# Designing a Nanobody Against a Winged Helix-Turn-Helix Domain

The target is a winged helix-turn-helix domain from Prevotella, and the chain shown may be only part of a longer protein. Many domains of this family bind DNA.

Target: MVEKKNVTKTTTKRTATKKACVKKAPVKVDLSSENVGFKAGDVYNALVAENRGLAVSEIAKTANISIEEAYLGIGWLLKEGKINSEDEKLVLA

The binder is a nanobody, a single antibody domain that reaches its target mainly through three loops, CDR1, CDR2 and CDR3. Residues are numbered sequentially along each chain.

Starting nanobody: DVQLVESGGGVVQPGGSLRLSCVASGYTFGDDPLGWYRQAPGKEREKVAHIGGGDRTNYADSAKGRFTISRDESKNTVYLQMNSLRPEDTAAYYCRAFYLSEGRNYWGQGTLVTVSS

The predicted pose of the binder on its target:
Amino acid sequence: MVEKKNVTKTTTKRTATKKACVKKAPVKVDLSSENVGFKAGDVYNALVAENRGLAVSEIAKTANISIEEAYLGIGWLLKEGKINSEDEKLVLA
Amino acid sequence: DVQLVESGGGVVQPGGSLRLSCVASGYTFGDDPLGWYRQAPGKEREKVAHIGGGDRTNYADSAKGRFTISRDESKNTVYLQMNSLRPEDTAAYYCRAFYLSEGRNYWGQGTLVTVSS
Repeated sequence: MVEKKNVTKTTTKRTATKKACVKKAPVKVDLSSENVGFKAGDVYNALVAENRGLAVSEIAKTANISIEEAYLGIGWLLKEGKINSEDEKLVLA
Repeated sequence: DVQLVESGGGVVQPGGSLRLSCVASGYTFGDDPLGWYRQAPGKEREKVAHIGGGDRTNYADSAKGRFTISRDESKNTVYLQMNSLRPEDTAAYYCRAFYLSEGRNYWGQGTLVTVSS
């Protein structure tokens, strides 16, 4: 089967398409209890700073952490009773 | 009322040593996760070392074998002993604590370490 994109393979890719996903190293999550605890604190601080419910993606952006790290912190805080889930958002308890 | 105050930074020659201290007020560390981070100009802040319950420690690769984190509960203080310093260790160093009972992180104001070649 001939793929039309084969033509684009011969094109000098002048694409400066080094956009946001430019070779971002895979997220490597430190699973030590200390690091996970610090991510929980990052999540909590983000909720305090915004003073409203936040979706997971908003938490990650506000705290400047990965989505994976945000989920770890959220799990910790839910277990400790520091936050609640409400309409697919996290709120302070 | 929680404050973390670092001290002990300064200018040192390559191969030298410094000991950083971080004293907490309004908060007693206990078994809470504590750490040291650093930020060189133009770079992102990075972990240097963590210490947790049972004095369990872990270190960034760049610090292993040269830096030691420790704490003294009686003085409510966490330390970073830095040996065999290199120019690339030049940065502002920050103390960090996760206050378990509140669920919050706190940062100190930072202390500057300059290793001049």

The site lies mostly on target helices. F38 and W76 offer aromatic surface, E34 and D42 carry negative charge, and Y44 sits further along. Loop residues D30 and K82 add one charge of each sign.

In the starting model, binder P33 (CDR1) lay against E34 and F38, while K47 (framework) and R56 (CDR2) paired with D30 and E34. CDR3 supplied much of the rest: F98 covered F38 and W76, R96 paired with D42, and N105 hydrogen-bonded around F38, D42 and N45.

The structures are models, and every effect on binding is likewise a computed judgement, drawn from how a structure predictor rated the interface; nothing here was measured.

## CDR3, from W76 to Y44

The first variant carried L100F, in CDR3. It was expected to hurt binding badly, so the parent sequence stayed unchanged. L100 had rested on the target's W76. With phenylalanine the model gave no dependable placement of the binder, so the new contacts cannot be read. The larger ring may not have fitted there.

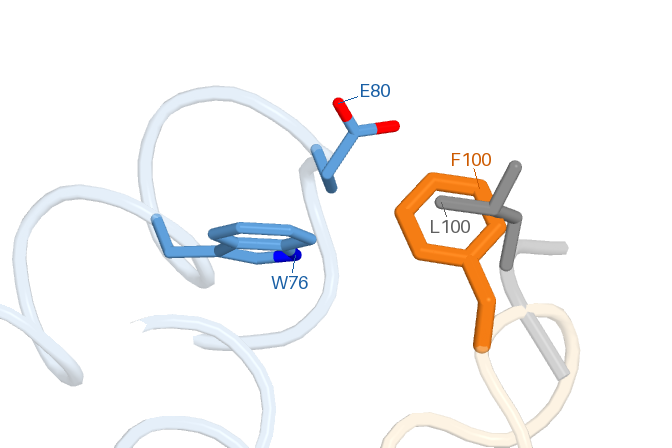
L100F in CDR3, with the old side chain gray, the new one orange and target residues W76 and E80 blue. Here and below, any dashes link polar atoms that lie close in one sampled model; some don't hold up in repeat predictions, and the text doesn't count them.

Next came A97P, also in CDR3. This too was expected to hurt badly and was set aside. A97 had only grazed the target's F38, so little direct contact was at stake. Proline restricts the backbone, which may not have suited this loop; again the binding arrangement was uncertain.

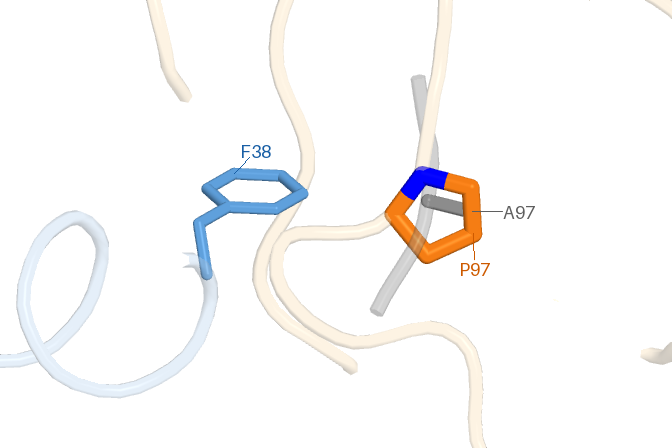
A97P laid onto the earlier design's pose, near target F38.

E102G followed, replacing a CDR3 glutamate with glycine. The expected effect was a large loss, and the parent sequence was kept. E102 had made slight contact with the target's Y44 and K82. Losing a negative charge near positive K82 is a possible cause, but without a trustworthy pose it remains a guess.

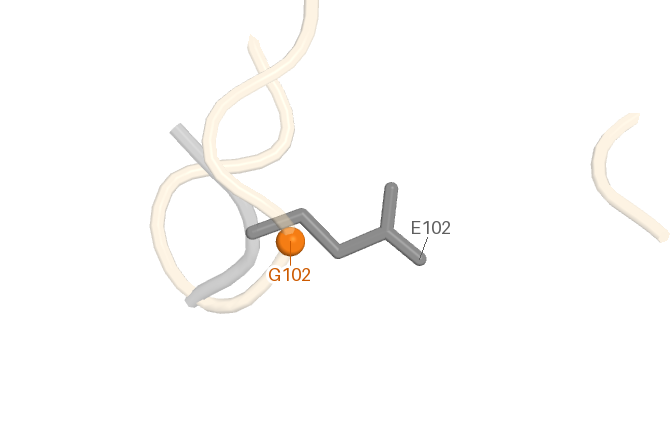
E102G in CDR3, with no target residue close enough to be drawn.

In the R104V variant, valine replaced a CDR3 arginine. It was expected to hurt plainly, and was not carried forward. R104 had lain against the target's Y44; V104 made only light contact with G41, Y44 and N45. The shorter side chain probably covered the tyrosine less well. Elsewhere, binder R56 lost its salt bridge with E34.

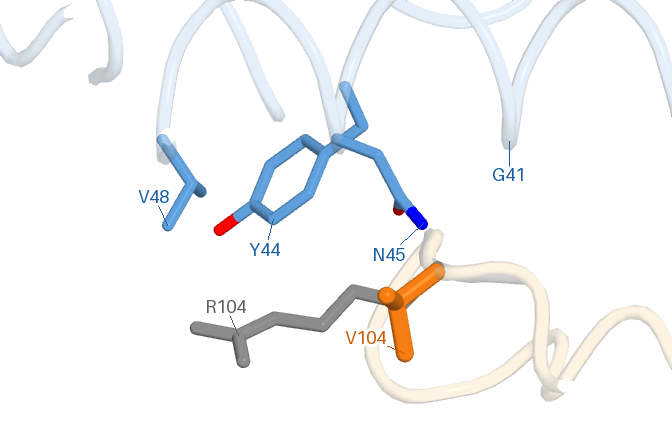
R104V in CDR3, beside target residues G41, Y44, N45 and V48.

## CDR1 and the surface around F38

L34Y changed a CDR1 residue. Binding was expected to suffer plainly, so the parent sequence stood. Leucine had touched the target's F38 only lightly, and tyrosine did the same. The contacts do not explain the loss.

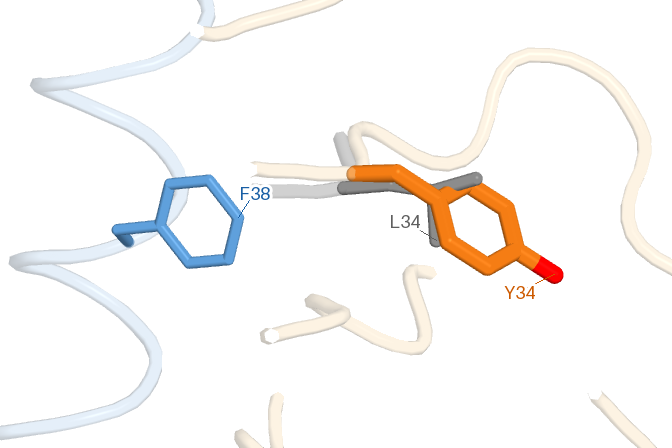
L34Y in CDR1, near target F38.

The next variant combined I51R in CDR2 with R96W and S101I in CDR3. Together they were expected to hurt badly, and all three were dropped. R96 had packed on the target's F38 and paired with D42, a charge pairing that tryptophan cannot make. That may have contributed, but I51 had also lightly touched E34, and S101 had used its backbone to hydrogen-bond K82. With no reliable pose, the blame cannot be divided.

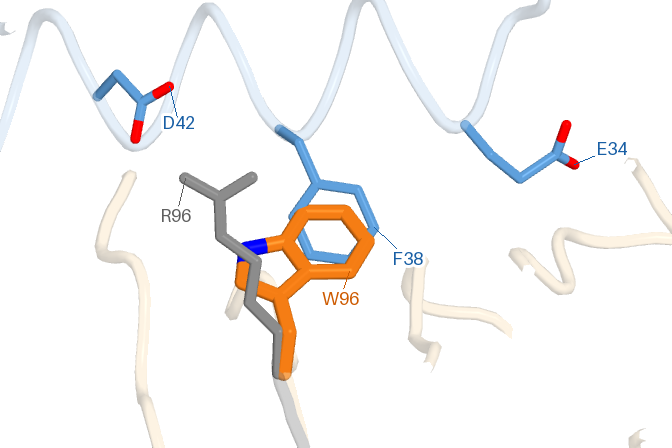
R96W laid onto the earlier design's pose, with target residues E34, F38 and D42.

P33F was then tried in CDR1. It was expected to help plainly, and F33 entered the parent sequence. Proline had rested on the target's E34 and F38; phenylalanine kept both and reached S33, G37 and W76 as well. Its larger aromatic surface likely suited this patch, even though binder H50 lost its packing on N35.

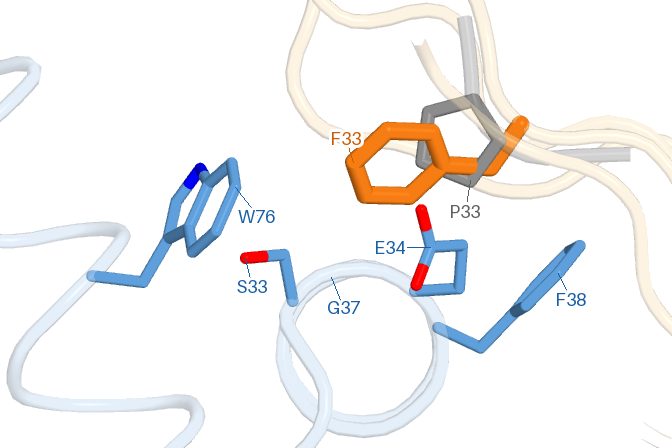
P33F in CDR1, against target residues S33, E34, G37, F38 and W76.

The same position was next changed by F33G. The expected result was a severe loss, so F33 remained. Glycine has no side chain with which to cover the F38 and W76 surface, a likely reason for the drop. The model no longer placed the binder with any certainty.

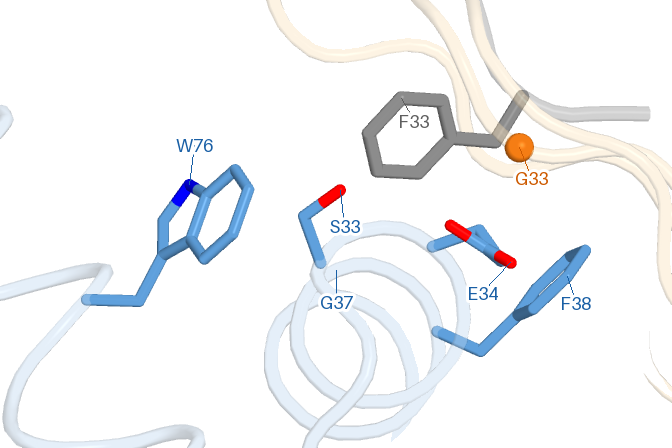
F33G in CDR1, facing target residues S33, E34, G37, F38 and W76.

## CDR3 again, at Y44, W76 and F38

R104D put a short acid where a long, positive side chain had lain against the target's Y44. It was expected to hurt badly and was rejected. The reversed charge may have been unwelcome with acidic D42 in the same region, though the interface itself could not be read with confidence.

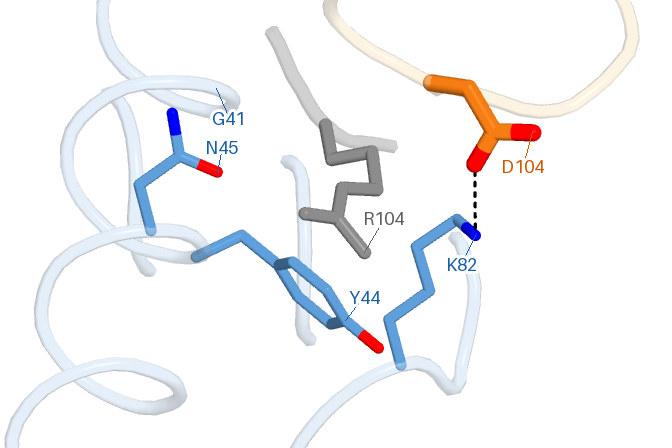
R104D in CDR3, with target residues G41, Y44, N45 and K82.

L100R revisited the position facing the target's W76. This edit was expected to help plainly, and R100 joined the parent sequence. Leucine and arginine both packed on W76, so the listed contacts do not account for the gain.

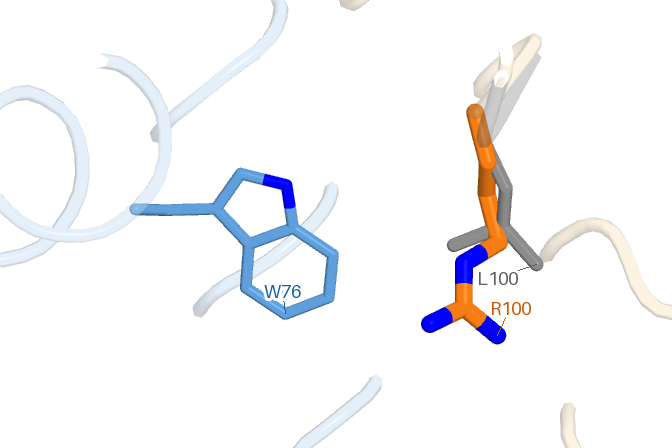
L100R in CDR3, against target W76.

Three CDR3 edits followed together: R96F, F98L and R104W. The combination was expected to hurt badly and was discarded. Before the change, R96 paired with the target's D42, F98 spanned G37, F38, A40, G41 and W76, and R104 lay on Y44. Two positive charges disappeared near an acidic site, a plausible handicap, but no single edit can be held responsible and no firm pose emerged.

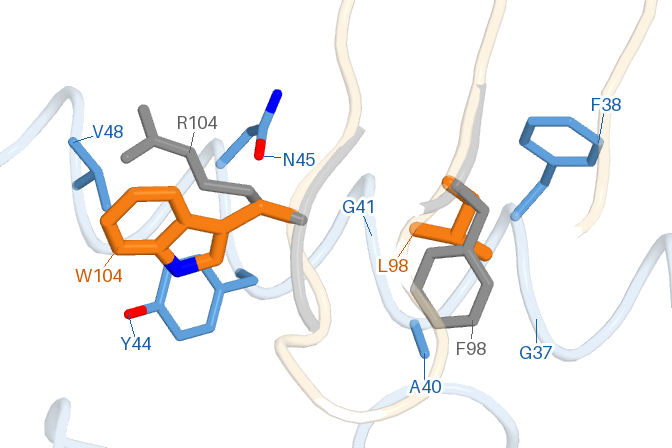
F98L and R104W laid onto the earlier design's pose, with target residues G37, F38, A40, G41, Y44, N45 and V48.

## CDR2 beside E34, and its CDR3 neighbors

One variant joined G53D in CDR2 to S101T and N105T in CDR3. It was expected to hurt plainly, leaving the parent sequence as it was. D53 and T101 kept their backbone hydrogen bonds to the target's E34 and K82. T105 kept its packing on G41 and its backbone bond to N45, but lost the side-chain hydrogen bonds to D42 and the backbone of F38. Those losses may explain the result, though the edits were not separated here.

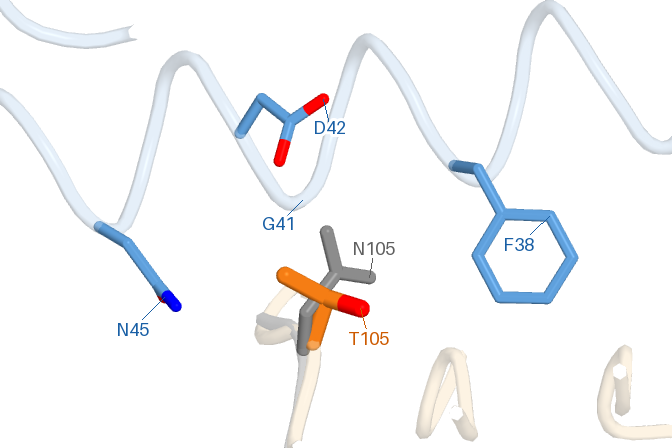
N105T in CDR3, beside target residues F38, G41, D42 and N45.

Another set paired G53M in CDR2 with F98I and R104N in CDR3. A large loss was expected, and none of the edits was retained. G53 had hydrogen-bonded E34 through its backbone, F98 had covered F38 and W76, and R104 had packed on Y44. Isoleucine lacks the aromatic face of phenylalanine, one possible weakness among three changes whose contacts could not be resolved.

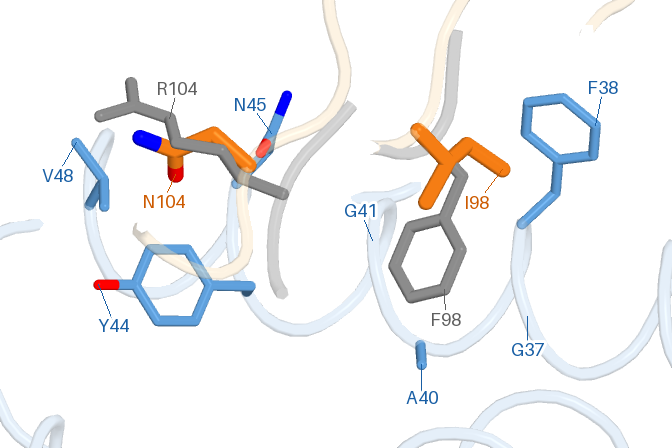
F98I and R104N laid onto the earlier design's pose, with target residues G37, F38, A40, G41, Y44, N45 and V48.

G52L enlarged a CDR2 glycine. It was expected to hurt badly, and G52 was retained. Glycine had scarcely met the target's E34, whereas leucine packed on it. That extra contact did not pay: binder K47 lost its salt bridge with D30, and a nonpolar side chain is probably a poor partner for a charged glutamate.

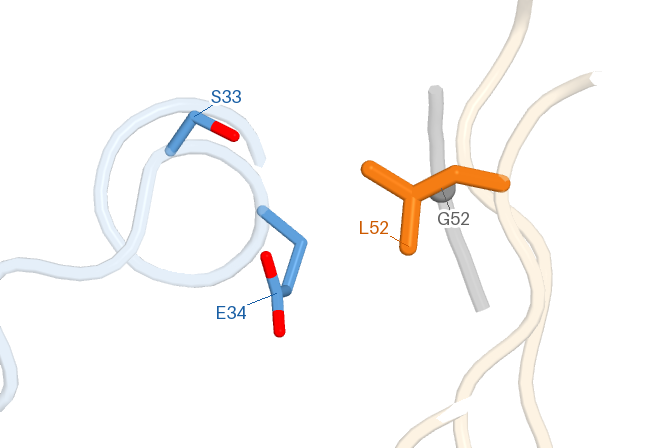
G52L in CDR2, near target residues S33 and E34.

## The middle of CDR3

F98L was now tested alone. It was expected to hurt plainly, so F98 stayed. Leucine still packed on the target's G37 and F38, but contact with A40, G41 and W76 was gone. The smaller, non-aromatic side chain likely covered too little of the surface.

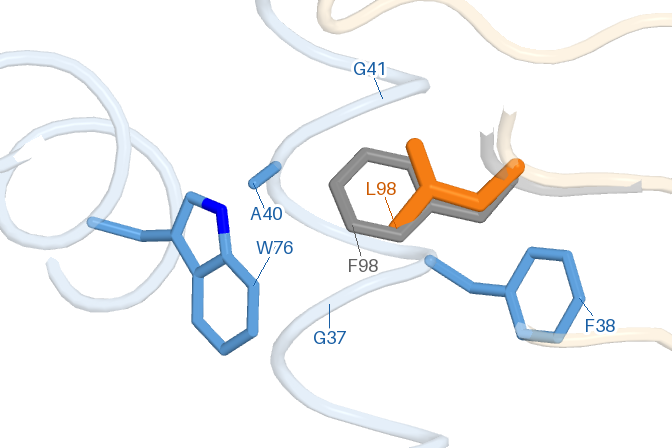
F98L in CDR3, with target residues G37, F38, A40, G41 and W76.

R96K, G103R and R104K then came as a set. Binding was expected to fall sharply, and the parent sequence was unchanged. K96 preserved the packing on F38 and the salt bridge with D42, and K104 still packed on Y44. R103, however, brought positive charge close to the target's positive K82, while S101 lost its backbone hydrogen bond there. Repulsion is a reasonable suspicion, not an isolated cause.

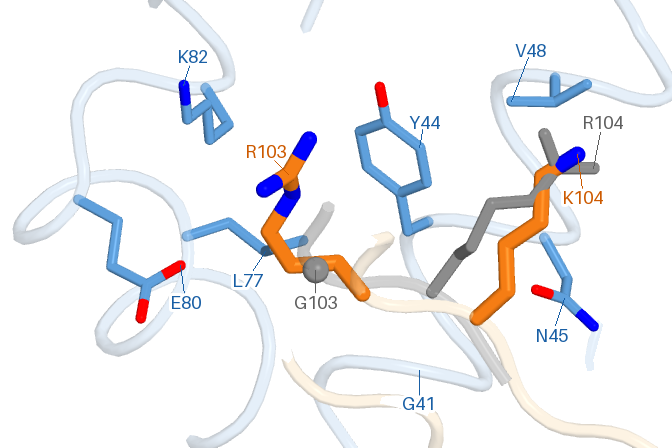
G103R and R104K in CDR3, with target residues G41, Y44, N45, V48, L77, E80 and K82.

N105T was also made on its own. It was expected to hurt badly, and N105 was kept. Threonine packed on the target's G41 and D42 and held the backbone bond to N45, but its side chain made neither of asparagine's hydrogen bonds, to D42 and to the backbone of F38. Their loss probably outweighed new packing by H50 on N35.

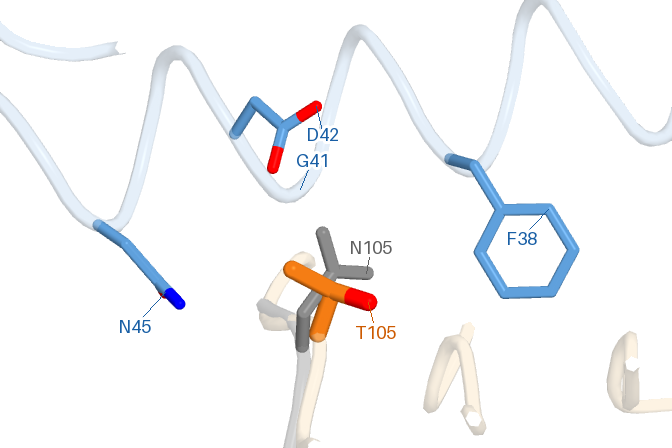
N105T alone in CDR3, with target residues F38, G41, D42 and N45.

## All three loops at once

F33I in CDR1, R56S in CDR2 and Y99D in CDR3 were introduced together. The trio was expected to help plainly, and all three edits were adopted. I33 kept the packing on E34 and F38 but gave up S33, G37 and W76. S56 hydrogen-bonded E34, which R56 had only brushed in the parent sequence. Position 99 had no steady target contact before or after. The polar bond at E34 may have helped, but the gain belongs to the set.

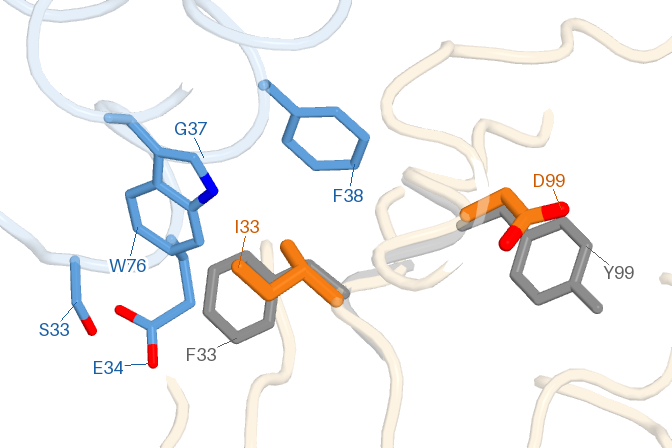
F33I and Y99D, with target residues S33, E34, G37, F38 and W76.

## The finished interface

This last variant was the overall best, and it was expected to bind far better than the starting nanobody. It differs from the start by P33I, R56S, Y99D and L100R.

Final nanobody: DVQLVESGGGVVQPGGSLRLSCVASGYTFGDDILGWYRQAPGKEREKVAHIGGGDSTNYADSAKGRFTISRDESKNTVYLQMNSLRPEDTAAYYCRAFDRSEGRNYWGQGTLVTVSS

Its interface was modelled with confidence. I33, H50, R96 and F98 gathered around F38; R100 and F98 met W76; S56 and N58 hydrogen-bonded E34; and N105 kept its full set of hydrogen bonds.

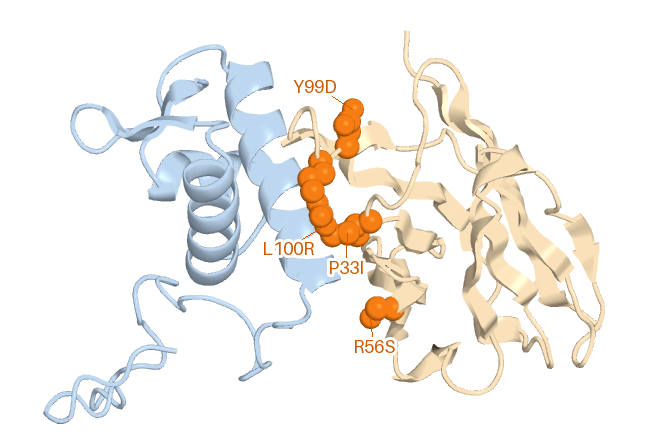
The whole final complex, with the target pale blue, the binder pale orange and the side chains changed from the start as orange spheres.

## What this target wants from a binder

The predictions favor a broad aromatic side chain at position 98, over F38 and W76: leucine alone was poorer there. They favor asparagine at 105, whose side chain bonds to D42 and the backbone of F38; threonine alone fared badly. At 104, a long, positive side chain over Y44 is preferred to valine or aspartate. Lysine kept that contact, but was tried only in company.

Position 33 needs a side chain that covers F38. Phenylalanine improved on proline and glycine failed, while isoleucine succeeded only alongside other edits. At 100, arginine was favored over leucine, and phenylalanine did poorly, for reasons the contacts leave open.

Near E34, the predictions favor keeping glycine at 52; serine at 56 is promising but unproven alone. A positive charge at 96 suits D42, though its replacements were never isolated. Finally, it seems wise to avoid proline at 97, glycine at 102 and, more tentatively, added positive charge beside K82.